Engineer: A phenylalanine in a loop near the C-terminus marks our site on the target, a DUF1508 domain-containing protein from Gammaproteobacteria.

The target sequence is: MASKYKLFKGTDGQYYFSLTAENGERILQSEGYLQKAGAQNGIQSCRAHSPVDWNYKQHQSLSGFWFTLTAVNGQVIGRSEMYVSAAGRDNGIAAVKRCGPFAPVEDLTPASAY

The starting nanobody, numbered sequentially along its chain, is: DVQLVESGGGLVQAGGSLRVSCAASGRTFSINSFGWFRQAPGKEREFVAAIRWSDGSTYYADSVKGRFTISRDSAKNTVYLQMNSLKPEDTAVYYCAALVVVIDYSSGDITADIYWGQGTQVTVSS

Backbone model:
Amino acid sequence: MASKYKLFKGTDGQYYFSLTAENGERILQSEGYLQKAGAQNGIQSCRAHSPVDWNYKQHQSLSGFWFTLTAVNGQVIGRSEMYVSAAGRDNGIAAVKRCGPFAPVEDLTPASAY
Amino acid sequence: DVQLVESGGGLVQAGGSLRVSCAASGRTFSINSFGWFRQAPGKEREFVAAIRWSDGSTYYADSVKGRFTISRDSAKNTVYLQMNSLKPEDTAVYYCAALVVVIDYSSGDITADIYWGQGTQVTVSS
């Protein structure tokens, strides 16, 4: 199974992307965008920022461990799932670094009917 | 505005070794990362290896770890894939890819484009 960016429209009407690893697990999820072009630009930002360690912010709480990937302008590109351990979070970061630069885009958004 | 030329493909016996090269030309100062991909007949193009240009960090698909090594010559804008212990299932066209990133700090705009070479055939006979 190959890694992919999945570009999709959520039930709230907003556009999203997610990045999936080679095993199909979602390793990064974007925030919602009002327009498809915003989500497409988010994918470009993810490719550009994913290789660089300091773009990752590591977080923890009583609920678990997670990370965010941020752009040089401070905008959050995406966030991980909740992990049960810091080691799991670190493995997730490594997966985003591996997959982010080159993963192809699968466009799952609805085609225009008109 | 980046051109990639792969070379070094050919026919090799199983268990043998081969080195493929990828030379970049054009607007190469914006290259963020290089990657190697491969495509066998009837299959999707798959990731093989990547190298981050700034610090040389490397990444490998599980199927090639321990057998393949990606490396670079930054003075020549050239990336290499050393393929050892080759198996018939490694037979594919090998493609070089470059991720070119341009950040406009005044507007915050980012472009991240992938450029591909034409590919070089690697055939591993049993």

Analyst: All structures and outcomes here are computed by comparing predicted interfaces, not measured.

Engineer: The starting binder has no reliable pose, so the contacts of its CDR2 Arg52 are unknown. Does R52S strengthen or weaken the complex?

Analyst: It greatly strengthens the predicted complex and becomes the current lead. Ser52 only grazes target Pro51, so the gain probably comes from removing a long, charged side chain.

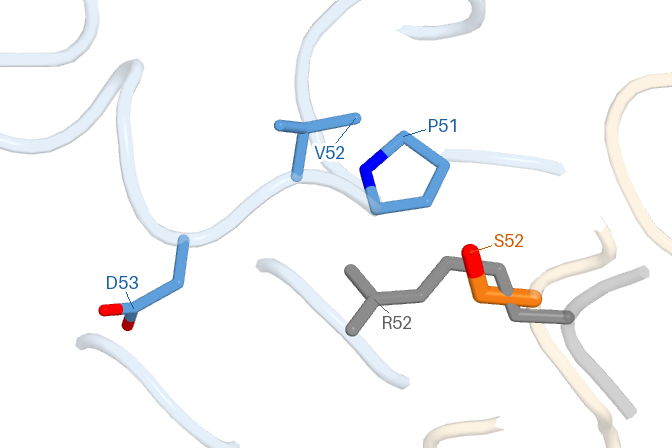
R52S, with the old side chain gray, the new one orange, and target Pro51, Val52 and Asp53 blue. Throughout, dashed lines are the polar contacts of just the one model drawn; the text counts only contacts that most of the models share.

Engineer: In CDR3, Leu99 rests against target Arg47, Pro101 and Phe102, Val101 against target Ala48, and Ile114 against target Phe102. How would you characterise L99I+V101I+I114V?

Analyst: Predicted binding is severely impaired, with no reliable pose. All three remain hydrophobic, suggesting that shape matters, though no single change can be blamed.

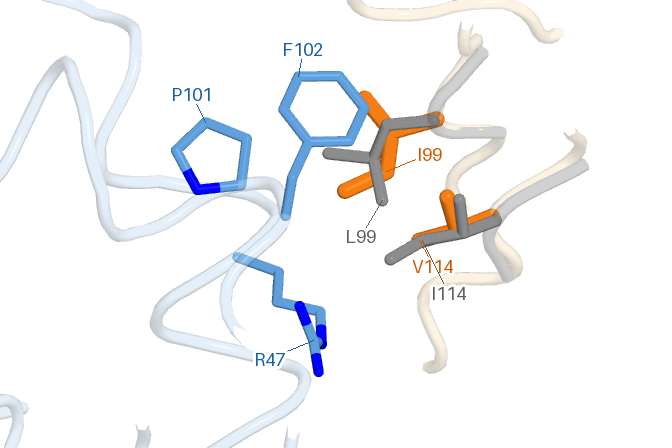
L99I and I114V beside target Arg47, Pro101 and Phe102.

Engineer: N32I+A97W+L99W+V101Y revisits two of those positions. It also replaces CDR1 Asn32, hydrogen-bonded to the target's Ala48 backbone, and CDR3 Ala97, which meets target Phe102. Does it hurt binding?

Analyst: Yes, badly, in the prediction. No convincing pose remains, perhaps because three new aromatic side chains overcrowd the interface.

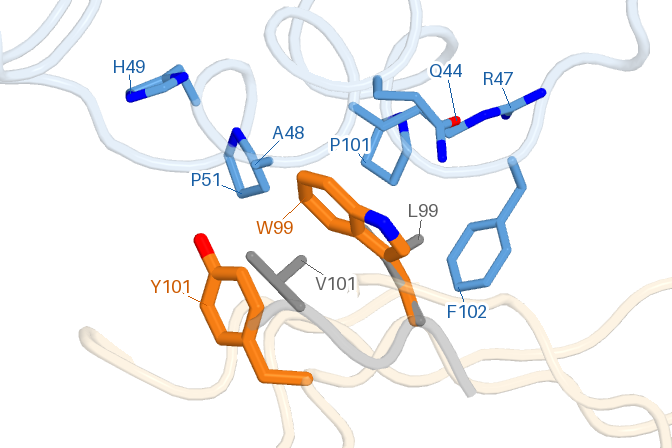
L99W and V101Y laid onto the earlier pose, near target Arg47, Ala48, Pro101 and Phe102.

Engineer: CDR1 Phe34 brushes target Phe102, binder Ser52 grazes target Pro51, and CDR3 Ile103 has no consistent partner. Does F34M+S52R+I103V improve on the current lead?

Analyst: No, modelled binding declines sharply and the pose becomes uncertain. The restored arginine is the natural suspect, given the starting design.

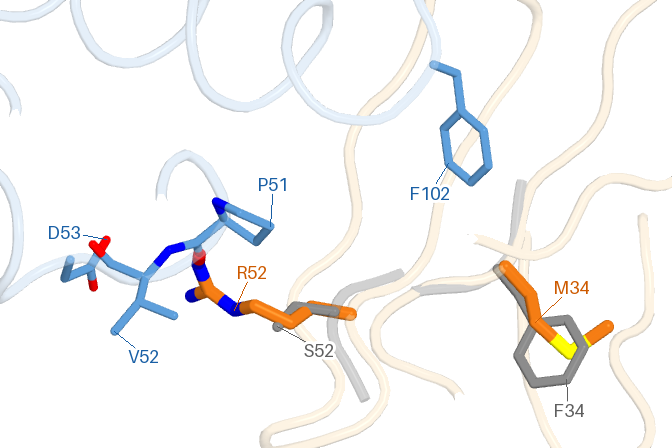
S52R and F34M with target Pro51, Val52, Asp53 and Phe102.

Engineer: S52I+Y59L+Y105W replaces that serine, CDR2 Tyr59, lying against target Lys97 and Arg98, and CDR3 Tyr105, skimming target Val72. Is this mutant worse?

Analyst: Yes, it is predicted to be worse. Ile52 sits against target Pro51 and Leu59 keeps the tyrosine's partners, but Trp105 makes no lasting contact and binder Asn32 loses its hydrogen bond. The loops may seat less well.

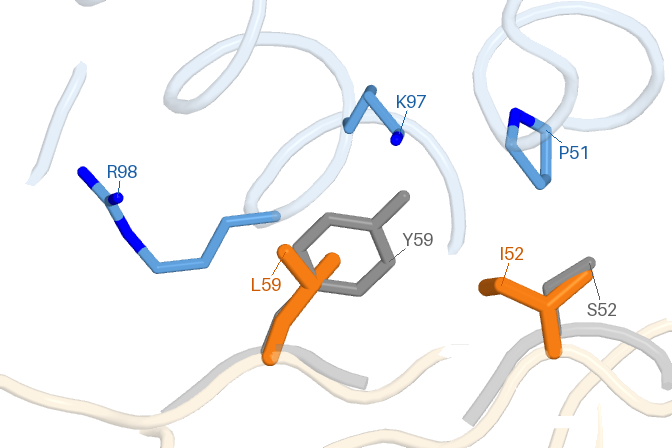
Y59L and S52I near target Pro51, Lys97 and Arg98.

Engineer: Binder Phe34 and CDR3 Ala98 lightly touch target Phe102, which binder Leu99 also contacts. How does F34Y+A98I+L99Q alter the interaction?

Analyst: The computed interaction is greatly diminished, without a dependable pose. Burying a polar glutamine or adding bulk nearby could each explain it.

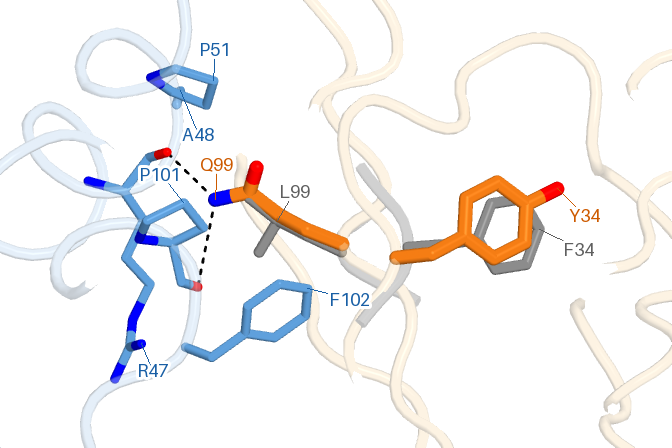
L99Q and F34Y near target Arg47, Pro101 and Phe102.

Engineer: Back to binder Tyr59, on target Lys97 and Arg98. Does Y59I alone strengthen or weaken the complex?

Analyst: It strengthens the modelled complex and is carried forward. Ile59 keeps both partners and adds target Ala94. Binder Glu44, Ser57 and Ile110 gain hydrogen bonds to target Ala2, Pro51 and Asn41 respectively, while binder Ser33 eases off target Phe102. A compact hydrophobe probably fits better against the carbon stems of lysine and arginine.

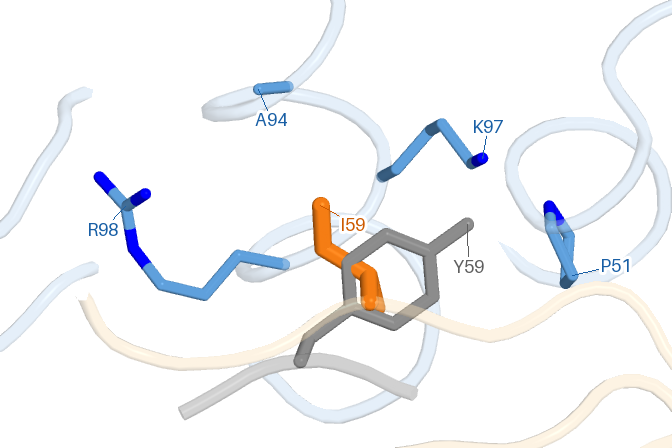
Y59I with target Ala94, Lys97 and Arg98.

Engineer: S33I+S52L+D109E changes three light contacts: CDR1 Ser33 with target Pro51 and Phe102, CDR2 Ser52 with target Pro51 and Val52, and CDR3 Asp109 with target Asn41. What is the outcome?

Analyst: Predicted binding is about unchanged, so the current lead stays. Ile33 meets target Pro101 and Phe102, Leu52 meets target Pro51, and binder Ile114 reaches target Arg47. However, binder Asn32 and Ser57 lose their hydrogen bonds and Ile59 leaves target Ala94, plausibly cancelling the gains.

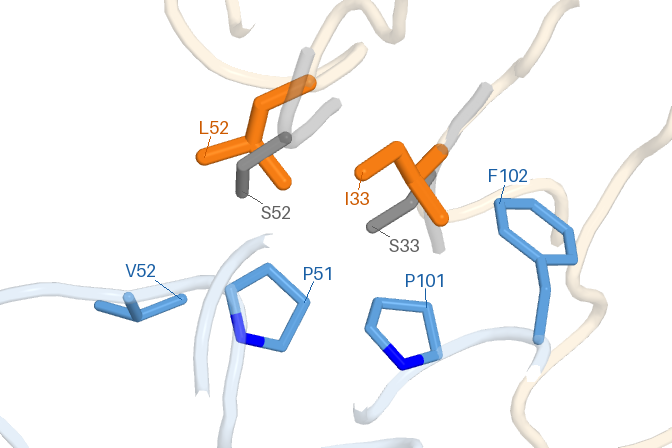
S33I and S52L beside target Pro51, Val52, Pro101 and Phe102.

Engineer: Does D109E alone, at that glancing contact with target Asn41, hurt binding?

Analyst: No, computed binding is essentially the same, and the change is not kept. Glu109 has the same charge and makes the same faint contact.

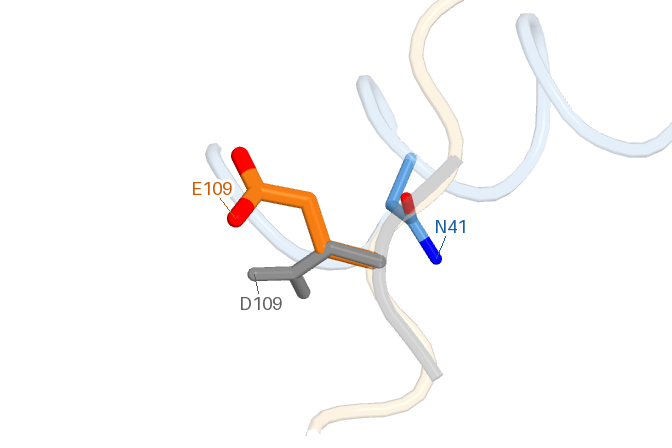
D109E next to target Asn41.

Engineer: S52D+L99M+G108W+A112P replaces binder Ser52 and Leu99, with the contacts described, and two more CDR3 residues. Gly108 grazes target Asn41, while Ala112 lies against target Gln44 and Arg47, with a backbone hydrogen bond to that glutamine. Does binding improve?

Analyst: No, it declines steeply in the prediction, leaving no trustworthy pose. Proline lacks a backbone NH and restricts the loop, so it might disrupt that bond, but any of the four could contribute.

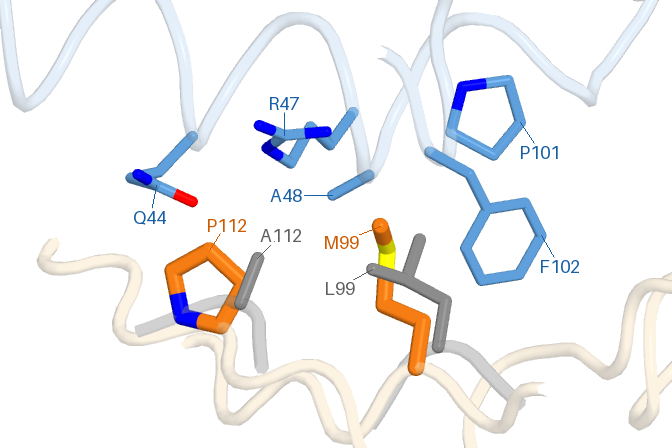
L99M and A112P near target Gln44, Arg47, Pro101 and Phe102.

Engineer: Binder Ser33, Phe34 and Ser52 still only skim the target patch around Pro51 and Phe102. Is S33I+F34M+S52L worse than the current lead?

Analyst: No, it is predicted to bind better and takes over. Ile33 spans target Pro51, Pro101 and Phe102, and Leu52 meets target Pro51, although the binder again loses its Asn32 and Ser57 hydrogen bonds and its contact with target Ala94. Met34 has no stable target contact. Since S33I+S52L+D109E only tied, methionine may help indirectly by letting its neighbour settle.

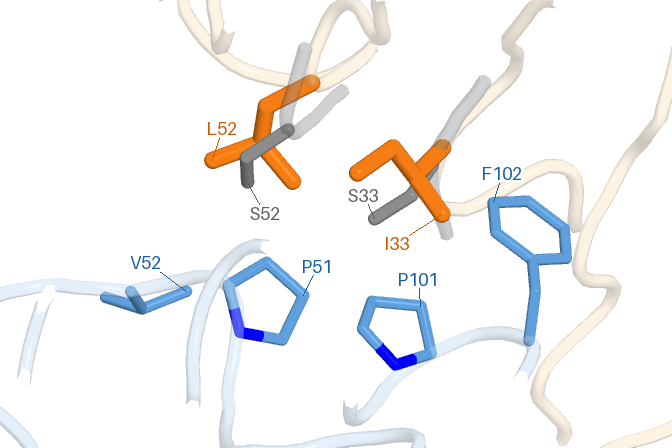
S33I and S52L with target Pro51, Val52, Pro101 and Phe102.

Engineer: CDR1 Phe29 and Ser30 lack consistent target contacts, as binder Asp109 now does, while CDR3 Ile110 rests on target Ser45. How does F29S+S30N+D109E+I110L alter the interaction?

Analyst: The modelled interaction is enhanced, and all four changes stay. Leu110 covers target Gln44, Ser45 and Ala48, Glu109 brushes target Asn41, and Ser29 and Asn30 remain unengaged. Leucine's broader fit along the helix is a plausible cause, though it is not isolated.

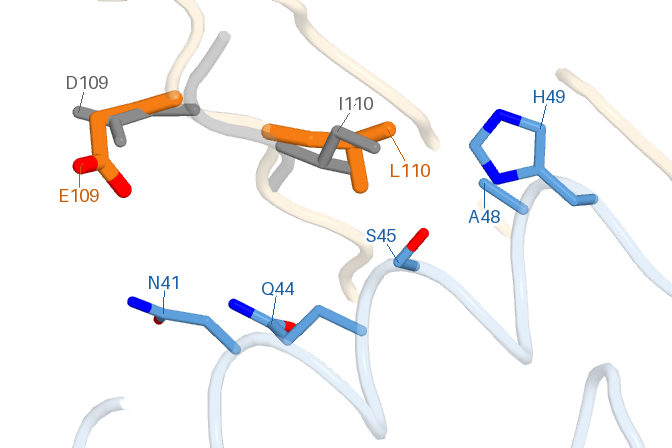
I110L and D109E beside target Asn41, Gln44, Ser45 and Ala48.

Engineer: Binder Ile59 now lies on target Lys97 and Arg98. Does I59W strengthen or weaken the complex?

Analyst: It weakens the predicted complex. Trp59 keeps both partners, hydrogen-bonds to the target's Lys97 backbone and reaches target Pro51, but binder Leu52 loses that proline. The large ring seems to displace a useful neighbour.

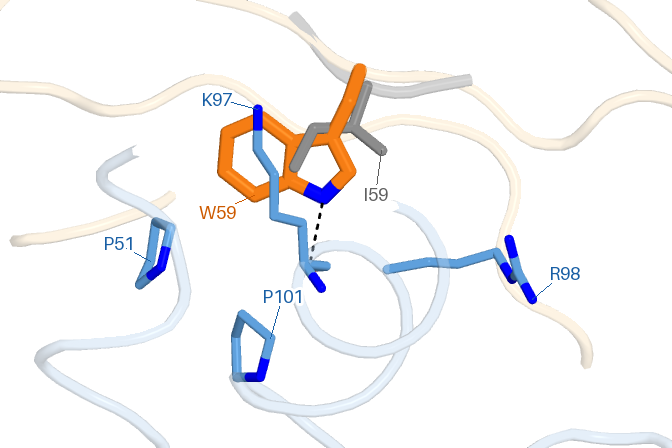
I59W among target Pro51, Lys97, Arg98 and Pro101.

Engineer: Binder Leu99 still nestles against target Arg47, Pro101 and Phe102. Does L99K hurt?

Analyst: Yes, expected binding suffers greatly, and no reliable pose survives. Lysine probably brings a positive charge into a largely nonpolar spot beside a positive arginine.

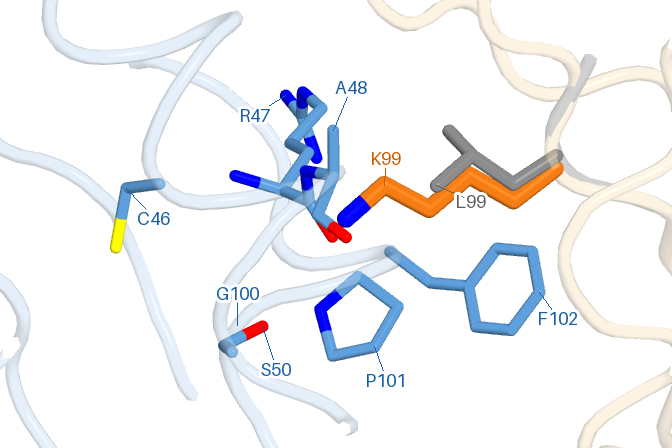
L99K laid onto the earlier pose, near target Arg47, Pro101 and Phe102.

Engineer: Binder Ile33 bridges target Pro51, Pro101 and Phe102. Does the reversion I33S improve binding?

Analyst: No, predicted binding falls sharply. Ser33 merely brushes target Pro51 and Phe102. Earlier leads managed with serine, so reliance on isoleucine's packing probably depends on the surrounding changes.

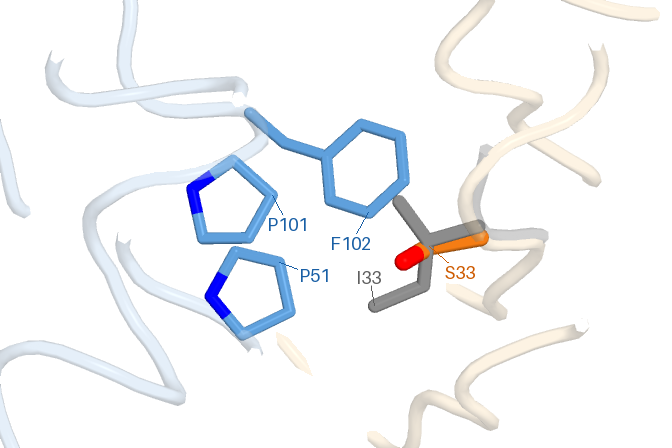
I33S facing target Pro51, Pro101 and Phe102.

Engineer: Binder Met34 has no regular partner, Ile59 contacts target Lys97 and Arg98, and Leu110 covers target Gln44, Ser45 and Ala48. Is M34Y+I59Y+L110E worse?

Analyst: Yes, far worse in the prediction. Tyr34 grazes target Phe102, and Tyr59 keeps only target Arg98. Glu110 hydrogen-bonds to target Ser45 and meets Ala48 and His49, but loses Gln44. Binder Tyr105 gains target Val72, while binder Glu44 leaves target Met1. Tyrosine already trailed isoleucine at position 59, and partly burying glutamate may cost more than its hydrogen bond returns.

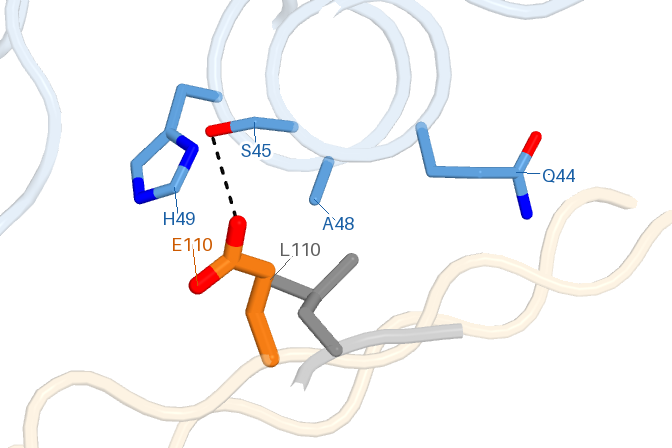
L110E beside target Gln44, Ser45, Ala48 and His49.

Engineer: Which design is best overall?

Analyst: The one carrying F29S+S30N+S33I+F34M+R52L+Y59I+D109E+I110L, which has a confidently modelled interface and far better predicted binding than the start.

Its sequence is: DVQLVESGGGLVQAGGSLRVSCAASGRTSNINIMGWFRQAPGKEREFVAAILWSDGSTIYADSVKGRFTISRDSAKNTVYLQMNSLKPEDTAVYYCAALVVVIDYSSGELTADIYWGQGTQVTVSS

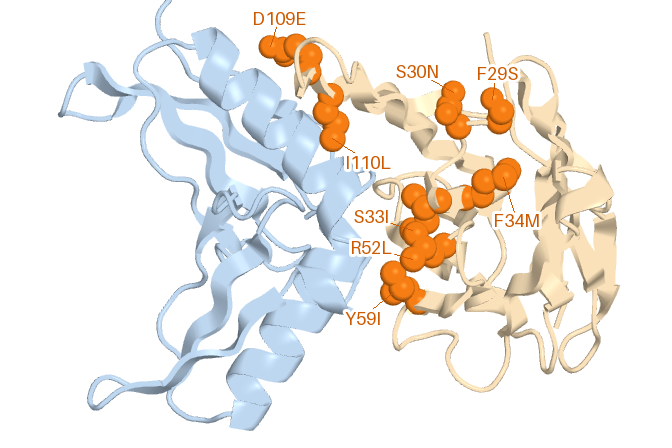
The final complex, with the target pale blue, the binder pale orange, and side chains that differ from the start as orange spheres.

Engineer: What does this target want from a binder?

Analyst: The predictions favor closely fitted aliphatic side chains around target Phe102, Pro101 and Pro51, supplied by binder Ile33, Leu52, Ala97, Leu99 and Ile114, with support from framework Phe37. Along the target helix bearing Gln44 and Ala48, they favor binder Val101, Leu110 and Ala112, with that alanine's backbone hydrogen bond. Compact Ile59 suits target Lys97 and Arg98. Framework Phe47 also meets that arginine, and framework Glu44 holds the target's N-terminus.

They argue against arginine at binder position 52, large aromatics at 59, and shrinking Ile33 in this setting. Leu99 is best left alone: every mutant replacing it fares far worse, although only lysine is tested by itself.